The starting design is a nanobody (VHH) of 112 residues, modelled against an MPN domain-containing protein from Alphaproteobacteria. Every statement about binding here is a prediction drawn from a modelled interface, and neither the structures nor the outcomes have been measured.

The target sequence is: MIRLPRKGLRAIKAAGEGAYPFEACGLLVGRLGAGGVYDVTRVVPSGNVAIDATGRKDRFEIDPKLRFEIMRACEGTDDAIIGHYHSHPDHPAEPSRTDLAMAWDKEFVWVIVAVTKDGAGAVTAHIVAGDGFSAIPIELREAD

The starting nanobody is: EVQLVESGGGLVQAGGSLRLSCVASGIISPTSERAWYRQPPGNERDWVATISPGRTNYADSVKGRFTVSRDNAKNTLYLQMNSLEPEDTATYYCWDAYNQIWGQGTLVTVSS

Modelled complex:
């Protein structure tokens, strides 16, 4: 299960819509509990550095400078980088073979938003389980 | 709007069997991941089984006893539960990953 602030979901959708027809991406900051619950406290948009390097619409890469900055900011707190999100322009919110090949951190949660020219659609969440992805429930919480 | 409705719960003796069904009121993608969860009395909701195209996965506590299956033409998800134990007592929920929706739950009580 992933617990996500409602404003965080809106930010993910807006990022996906704004990057269309390219992939949006960003970091999920929060806590991974002993029971396997991902508790997201902050959603951090990233530039997609794969666009700059290749111009490809089917890839994403989190800015490594941003990842390092956020990691440093989390030091001494209860929060850490626990996952990331990306968008699928004109494709379902389902993990691809490319997403699986990029799954280096086995503890990361993957949030995927489907986006078309008409806006954001379905949003899903996944973790690595065995040799593939397993979908997990998204629980929205009201942000104060 | 898609809704999920579970059925087939009830009271059963230890060692018995039940088959749960989950019917969807709308179209579910044949590639969507579907799952069963359960909530024992006074406890958190636990994962039981998952089915996706070409794959099934089970919690260790139910492996070899439970079988998840789906009939996409009928929009129905099944859980066959064999060799039931008192610790299998829970409310069982079906779930659809793509739509992020839950059924209302069906109670299974296993008496010793």
């Amino acid at each position: 299960m992933i617990r996500l602030p409602r404003k965080g979901l809106r930010a993910i959708k807006a990022a996906g819509e704004g990057a269309y027809p390219f992939e949006a991406c960003g970091l999920l900051v929060g806590r991974l509990g002993a029971g396997g619950v991902y508790d997201v406290t902050r959603v951090v948009p990233s530039g997609n550095v794969a666009i700059d390097a290749t111009g490809r619409k089917d890839r994403f890469e989190i800015d490594p400078k941003l990842r390092f900055e956020i990691m440093r900011a989390c030091e001494g707190t209860d929060d850490a980088i626990i996952g990331h999100y990306h968008s699928h322009p004109d494709h379902p919110a389902e993990p691809s073979r490319t997403d699986l090949a990029m799954a280096w951190d086995k503890e990361f949660v993957w949030v995927i938003v489907a986006v078309t020219k008409d806006g954001a659609g379905a949003v899903t969440a996944h973790i690595v389980a065995g040799d593939g992805f397993s979908a997990i429930p998204i629980e929205l919480r009201e942000a104060d | 709007e898609v809704q999920l409705v579970e059925s087939g719960g009830g009271l059963v003796q230890a060692g018995g069997s039940l088959r749960l069904s989950c019917v969807a009121s709308g179209i579910i993608s044949p590639t969507s991941e579907r799952a069963w969860y359960r909530q024992p009395p006074g406890n958190e909701r636990d994962w039981v089984a998952t089915i996706s195209p070409g794959r099934t996965n089970y919690a260790d506590s139910v492996k070899g006893r439970f079988t998840v299956s789906r009939d996409n033409a009928k929009n129905t998800l099944y859980l066959q539960m064999n060799s039931l134990e008192p610790e299998d007592t829970a409310t069982y929920y079906c779930w659809d990953a793509y739509n992020q929706i839950w059924g209302q739950g069906t109670l299974v009580t296993v008496s010793s």

Residues are numbered sequentially along each chain, not by an antibody scheme. The nanobody sits against the target's 92–94 loop, its strand at Ala122, and the stretch from Ser134 to Ile138. In CDR1, Thr31 hydrogen-bonds to target Glu94, while Glu33 lies against target Ser134 and Ala135 and hydrogen-bonds to both. In CDR3, Trp95 covers target Ala135, Ile136 and Pro137; Tyr98 rests on target Pro92, Ala93, Glu94 and Ala122; and Gln100 hydrogen-bonds to the target backbone at Ile136 and Ile138. Framework residues Tyr37 and Trp102 also pack against target Pro137. Each mutant is made from, and compared with, the best design so far, called the reference.

As modelled, Tyr98→Arg in CDR3 is a loss for binding. The tyrosine ring lies across target Pro92, Ala93, Glu94 and Ala122, whereas the arginine mutant cannot be placed with confidence. A positive charge might seem a natural partner for Glu94, but a flexible, charged chain is probably a poor substitute on this largely nonpolar patch.

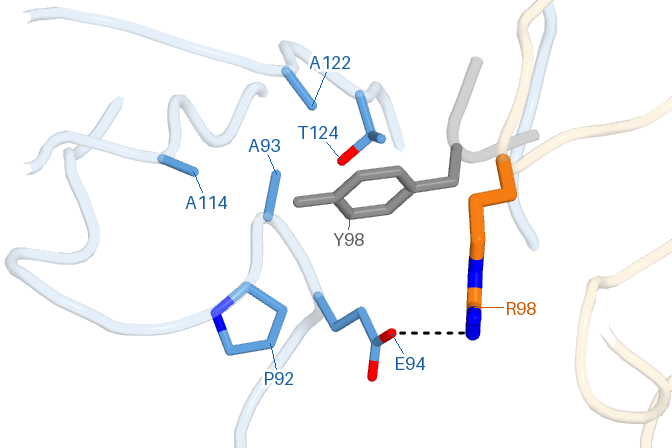
Tyr98→Arg beside target Pro92, Ala93, Glu94 and Ala122, with the old side chain in gray, the new one in orange and target residues in blue. Here and below, any dashes link polar atoms that lie close in one sampled model; a bond that most other predictions lack is treated as absent in the text.

The predicted outcome of Arg55→Tyr in CDR2 with Gln100→Leu in CDR3 is a large loss of engagement. Arg55 only grazes target Asp131, Gly132 and Phe133, while Gln100 makes two hydrogen bonds to the target backbone that a leucine side chain cannot supply. This is a plausible cause, although the mutant has no reliable pose and the two changes cannot be separated.

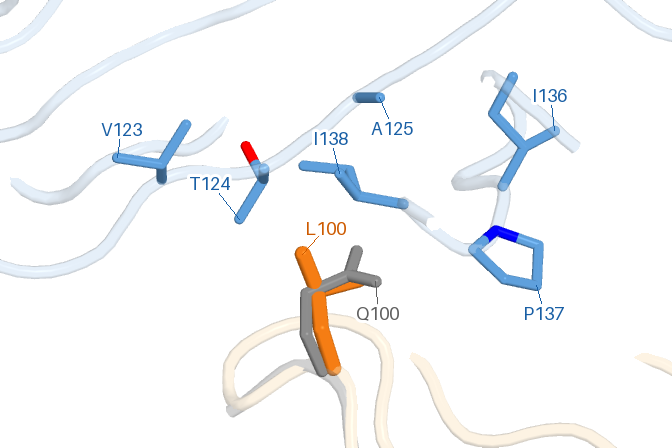
Gln100→Leu near target Ile136, Pro137 and Ile138, with the mutant laid onto the reference pose.

Ser32→Phe with Glu33→Lys, both in CDR1, is expected to weaken binding greatly. Ser32 lies at the margin of target Glu94, and Glu33 bonds to target Ser134 and the backbone of Ala135. The pair adds bulk and reverses a charge, either of which could disturb the loop, and no dependable complex emerges.

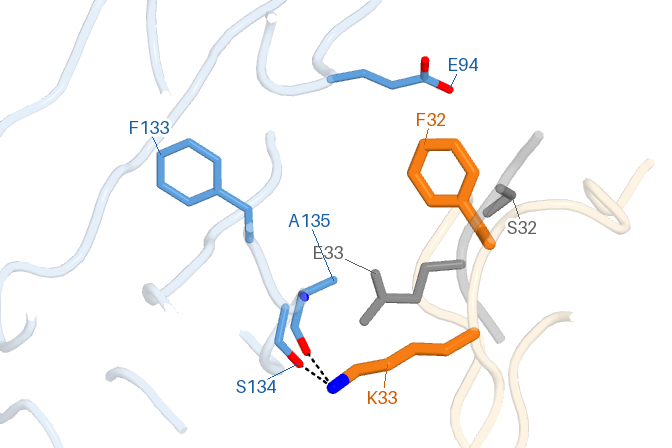
Ser32→Phe and Glu33→Lys near target Glu94, Ser134 and Ala135.

On the model's reading, Arg55→Leu with Tyr98→Lys is a major loss for binding. The first change removes a charge near target Asp131, and the second exchanges the ring on the target's 92–94 loop for another long cation. The pose again becomes uncertain. This echoes the arginine at position 98, though the change at 55 may contribute.

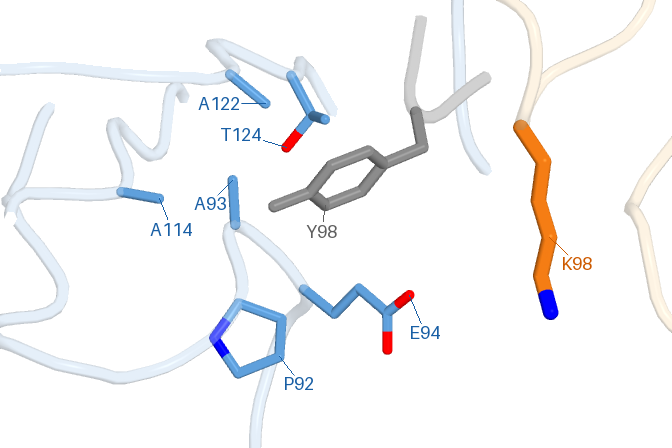
Tyr98→Lys beside target Pro92, Ala93, Glu94 and Ala122.

For engagement of the target, the computed outcome of Glu33→Ser is an improvement. The glutamate's bonds to target Ser134 and Ala135 disappear, and the serine only brushes target Glu94 and Ala135. Elsewhere, the binder's Tyr98 leaves Pro92 and Ala93 for Thr124, its Arg55 packs against Gly132, and its Gln100 gives up the bond to Ile136. A small, neutral residue may let the nanobody settle differently while removing a negative charge near Glu94. Hydrogen bonds can therefore be lost in a favorable change, and this mutant becomes the reference.

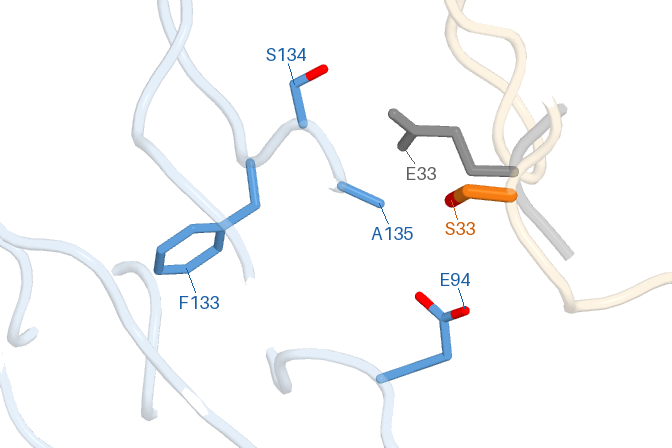
Glu33→Ser near target Glu94, Ser134 and Ala135.

The expectation is that Trp95→Leu with Gln100→Leu, both in CDR3, weakens binding sharply. Trp95 spans target Ala135 to Pro137, and Gln100 packs on target Ile138 and bonds to its backbone. The mutant finds no convincing placement. Although this surface is hydrophobic, leucine offers neither the breadth of an indole nor the hydrogen bonding of an amide, and either deficit could matter.

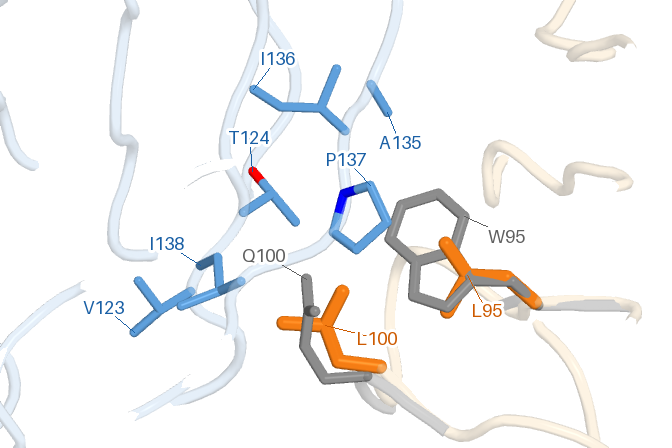
Trp95→Leu and Gln100→Leu near target Ala135 to Ile138, with the mutant laid onto the reference pose.

In the prediction, Tyr98→Leu with Gln100→Arg is a large loss for binding. The reference's Tyr98 hydrogen-bonds to target Glu94 and packs on Ala122 and Thr124, but Leu98 holds no consistent contact. The nanobody adopts a different pose, in which Arg100 leaves target Ile138, forms a salt bridge with Glu94, bonds to His126 and lies against Thr124 and Ala135. These new contacts apparently do not compensate for the arrangement they replace.

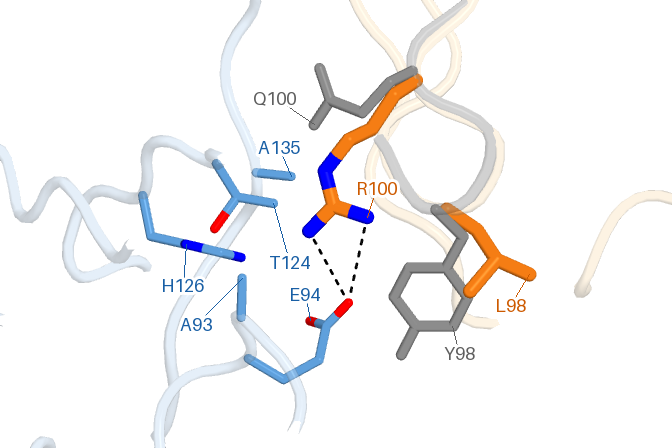
Tyr98→Leu and Gln100→Arg near target Glu94, Thr124, His126 and Ala135, with the reference laid onto the new pose.

The modelled outcome of Asn57→Trp in CDR2 is a steep loss of engagement. The asparagine is only lightly in touch with target Ala129, Phe133 and Ser134. Tryptophan packs on all three and bonds to the Ala129 backbone, while the binder's Arg55 loses its packing on Gly132. The added contacts do not explain the result, though a large ring may keep the rest of CDR2 from seating well.

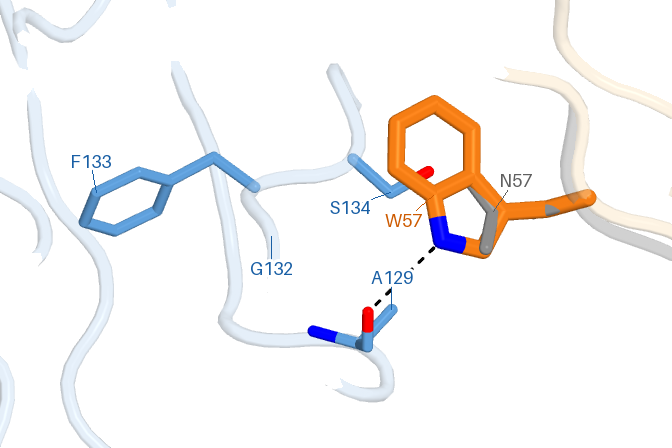
Asn57→Trp against target Ala129, Gly132, Phe133 and Ser134.

Thr50→Pro in CDR2 with Ala97→Arg in CDR3 is predicted to weaken binding severely. Both original residues make only glancing contact, Thr50 with target Ser134 and Ala135, and Ala97 with target Val123, Thr124 and Ala135. The mutant's position is unresolved. Proline may distort the nanobody's backbone, or arginine may lack room where alanine fits.

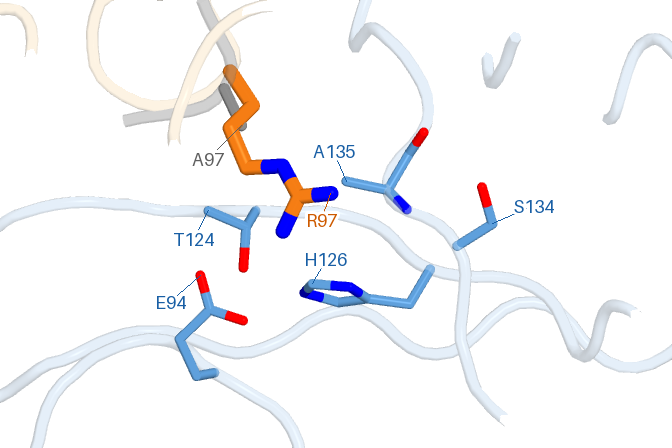
Ala97→Arg near target Glu94, Thr124, His126 and Ala135, with the mutant laid onto the reference pose.

As computed, Thr31→Asp in CDR1 with Tyr98→Arg is a loss for binding. Position 31 stays on the fringe of target Glu94, now carrying a like charge. Arg98 forms a salt bridge with Glu94 and keeps contact with target Ala122, but lacks the tyrosine's packing on Glu94 and Thr124. The salt bridge is not enough to make the pair favorable, consistent with the earlier result for arginine alone.

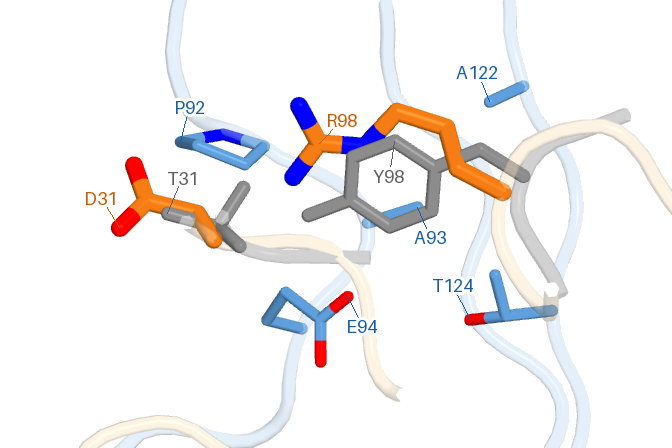
Thr31→Asp and Tyr98→Arg near target Pro92, Glu94, Ala122 and Thr124.

For Thr31→Arg with Trp95→Ser, the predicted outcome is a heavy loss of engagement. Thr31 is peripheral to target Glu94, whereas Trp95 covers target Ala135, Ile136 and Pro137. No trustworthy pose is obtained. Removal of the large ring is the likelier cause, since serine could cover little of that surface, but it is not tested alone.

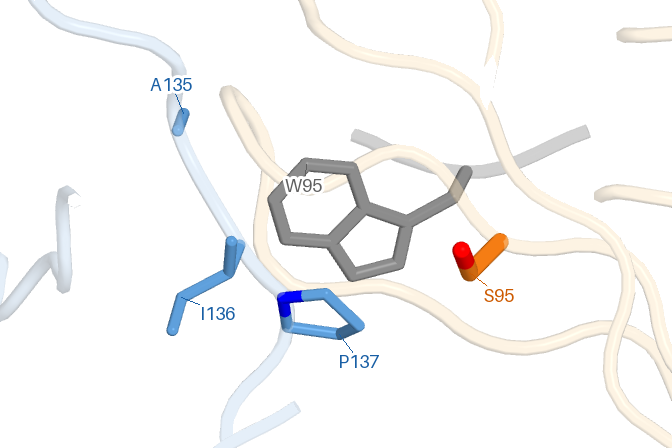
Trp95→Ser beside target Ala135, Ile136 and Pro137.

Tyr98→Leu by itself is expected to weaken binding. The tyrosine's hydrogen bond to target Glu94 is lost, and leucine makes only faint contact with target Ala93, Ala122 and Thr124. The binder's Thr31 gains a bond to Glu94, but hydrophobicity alone seems insufficient at position 98. The loss is smaller than when Gln100→Arg accompanies it, which suggests that the arginine carries a cost of its own.

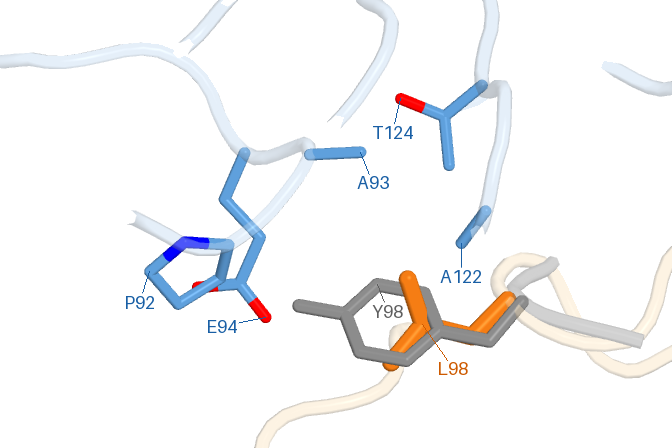
Tyr98→Leu near target Ala93, Glu94, Ala122 and Thr124.

By the model's account, Arg55→Trp is a loss for binding. In the reference, the arginine forms a salt bridge with target Asp131, bonds to the Ala129 backbone and packs on Gly132. Tryptophan retains only the packing. The binder's Thr31 gains contact with target Pro92 and its Ser33 bonds to Glu94, but these gains seem not to replace a cation beside an acidic loop.

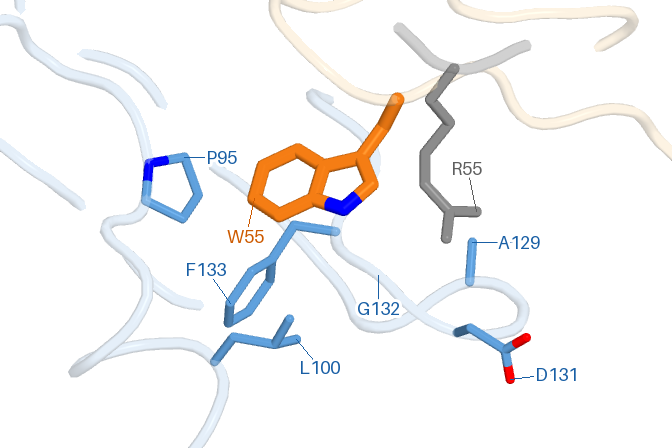
Arg55→Trp beside target Ala129, Asp131, Gly132 and Phe133.

The computed outcome of Tyr98→Asp with Asn99→Leu, both in CDR3, is a large improvement in engagement. Asp98 keeps only the tyrosine's packing on target Ala122, and position 99 has no stable target contact before or after. The gains lie elsewhere: the binder's Thr31 packs on Pro92, its Ser33 bonds to Glu94, and its framework Trp47 meets Ala129, although Arg55 loses its packing on Gly132. A short polar residue at 98 may let CDR1 approach, or Leu99 may alter the shape of CDR3. Neither change can be credited alone, and both pass into the new reference.

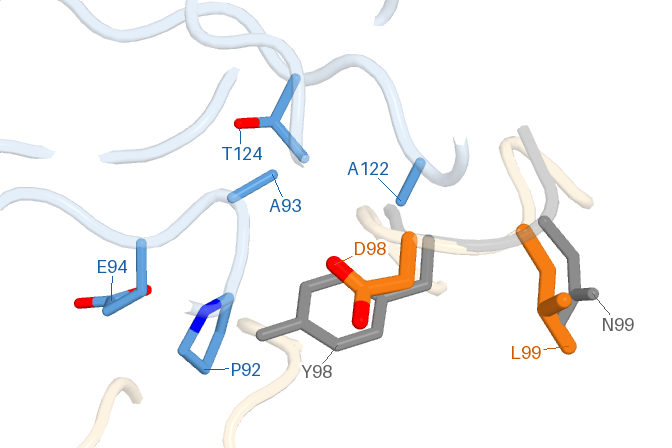
Tyr98→Asp and Asn99→Leu near target Pro92, Glu94, Ala122 and Thr124.

The prediction is that Asn57→Phe weakens binding greatly. In the present reference, Asn57 hydrogen-bonds to target Ser134 and to the backbone of Gly132 and Phe133. A phenyl ring can make none of these bonds, and the mutant has no well-defined pose. Taken with the tryptophan result, this suggests a site suited to a compact polar side chain.

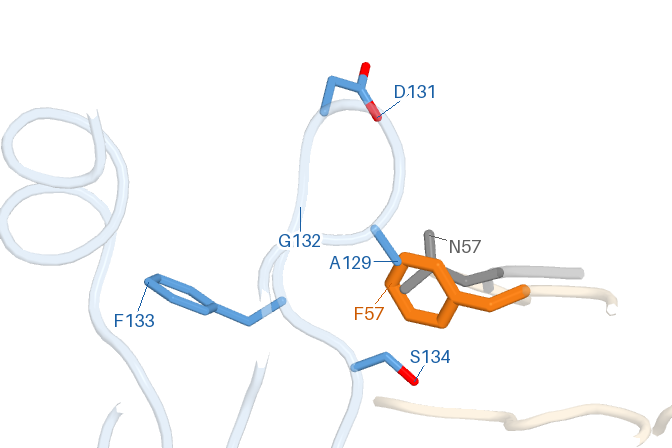
Asn57→Phe near target Gly132, Phe133 and Ser134.

As modelled, Trp95→Phe is a large loss for binding. Phenylalanine packs on the same target residues as tryptophan, namely Ala135, Ile136 and Pro137. The binder's Tyr37, however, trades its packing on Pro137 for a bond to the Ala135 backbone, and its Trp47 gains contact with Ser134. The contacts do not readily account for so large an effect, but the smaller ring may fill the space less well and let its neighbors shift.

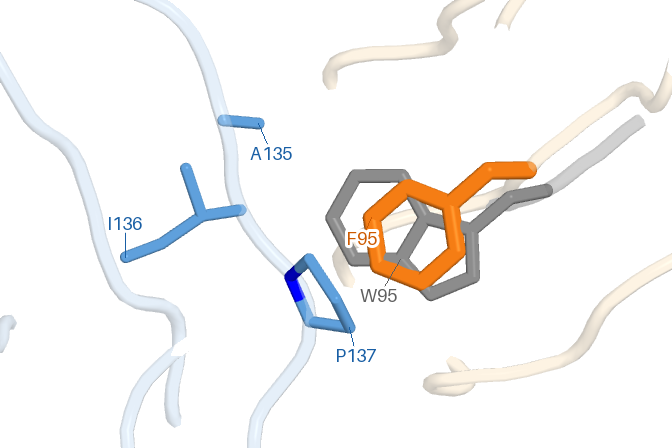
Trp95→Phe against target Ala135, Ile136 and Pro137.

The predicted outcome of Asp98→Trp is a major loss of engagement. Tryptophan keeps the aspartate's contact with target Ala122, adds packing on Pro92 and bonds to Glu94. Yet the binder loses the three contacts gained when Asp98 and Leu99 arrived: Thr31 with Pro92, Ser33 with Glu94, and Trp47 with Ala129. Since Leu99 is still present, position 98 matters in its own right, perhaps because a large ring there competes with CDR1 for the same target loop.

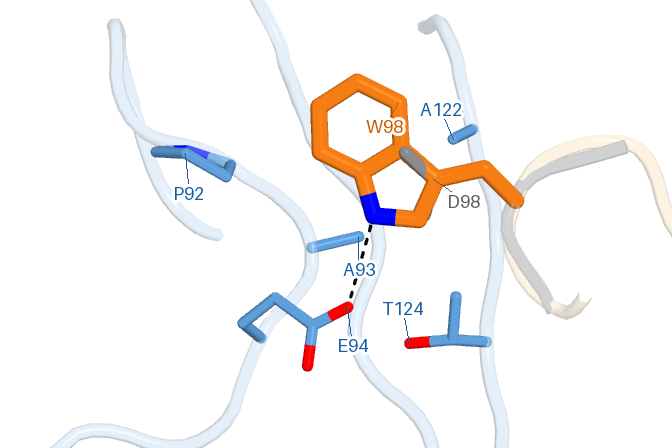
Asp98→Trp near target Pro92, Glu94 and Ala122.

The best design overall carries Glu33→Ser, Tyr98→Asp and Asn99→Leu. It has a confidently modelled interface and is predicted to bind far better than the starting nanobody.

Its sequence is: EVQLVESGGGLVQAGGSLRLSCVASGIISPTSSRAWYRQPPGNERDWVATISPGRTNYADSVKGRFTVSRDNAKNTLYLQMNSLEPEDTATYYCWDADLQIWGQGTLVTVSS

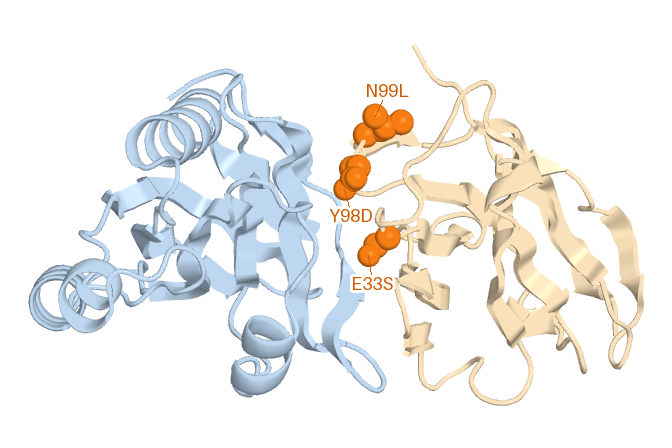
The whole final complex, with the target in pale blue, the nanobody in pale orange and the side chains that differ from the start as orange spheres.

The predictions favor a binder that covers the target's Ala135–Pro137 stretch with a broad aromatic surface. Trp95 provides it, flanked by Tyr37 and Trp102, and even phenylalanine is a poor replacement. Beside it, Gln100 bonds to the backbone of target Ile138, and every mutant replacing it fares badly, though always with a second change. The target's 129–134 segment favors polar partners: Asn57 for its backbone and Ser134, and cations nearby. In the final model, framework Lys63 pairs with target Asp131, while Arg55 bonds to the Phe133 backbone and pairs with Glu94. The binder's Trp47 adds packing on Ala129 and Gly130, and its Thr50 on Ser134.

Around target Pro92 and Glu94, the predictions favor small side chains, with Thr31 on the proline, Ser33 bonded to the glutamate and Pro53 packed against it. Nearby, Asp98 is favored in combination with Leu99, although shortening position 98 to leucine does not help. The changes to avoid are aromatic rings at 55 and 57, a smaller residue at 95, and long cations or tryptophan at 98. Against this target, extra contacts at one position are a poor guide to predicted binding when they come at the expense of contacts elsewhere.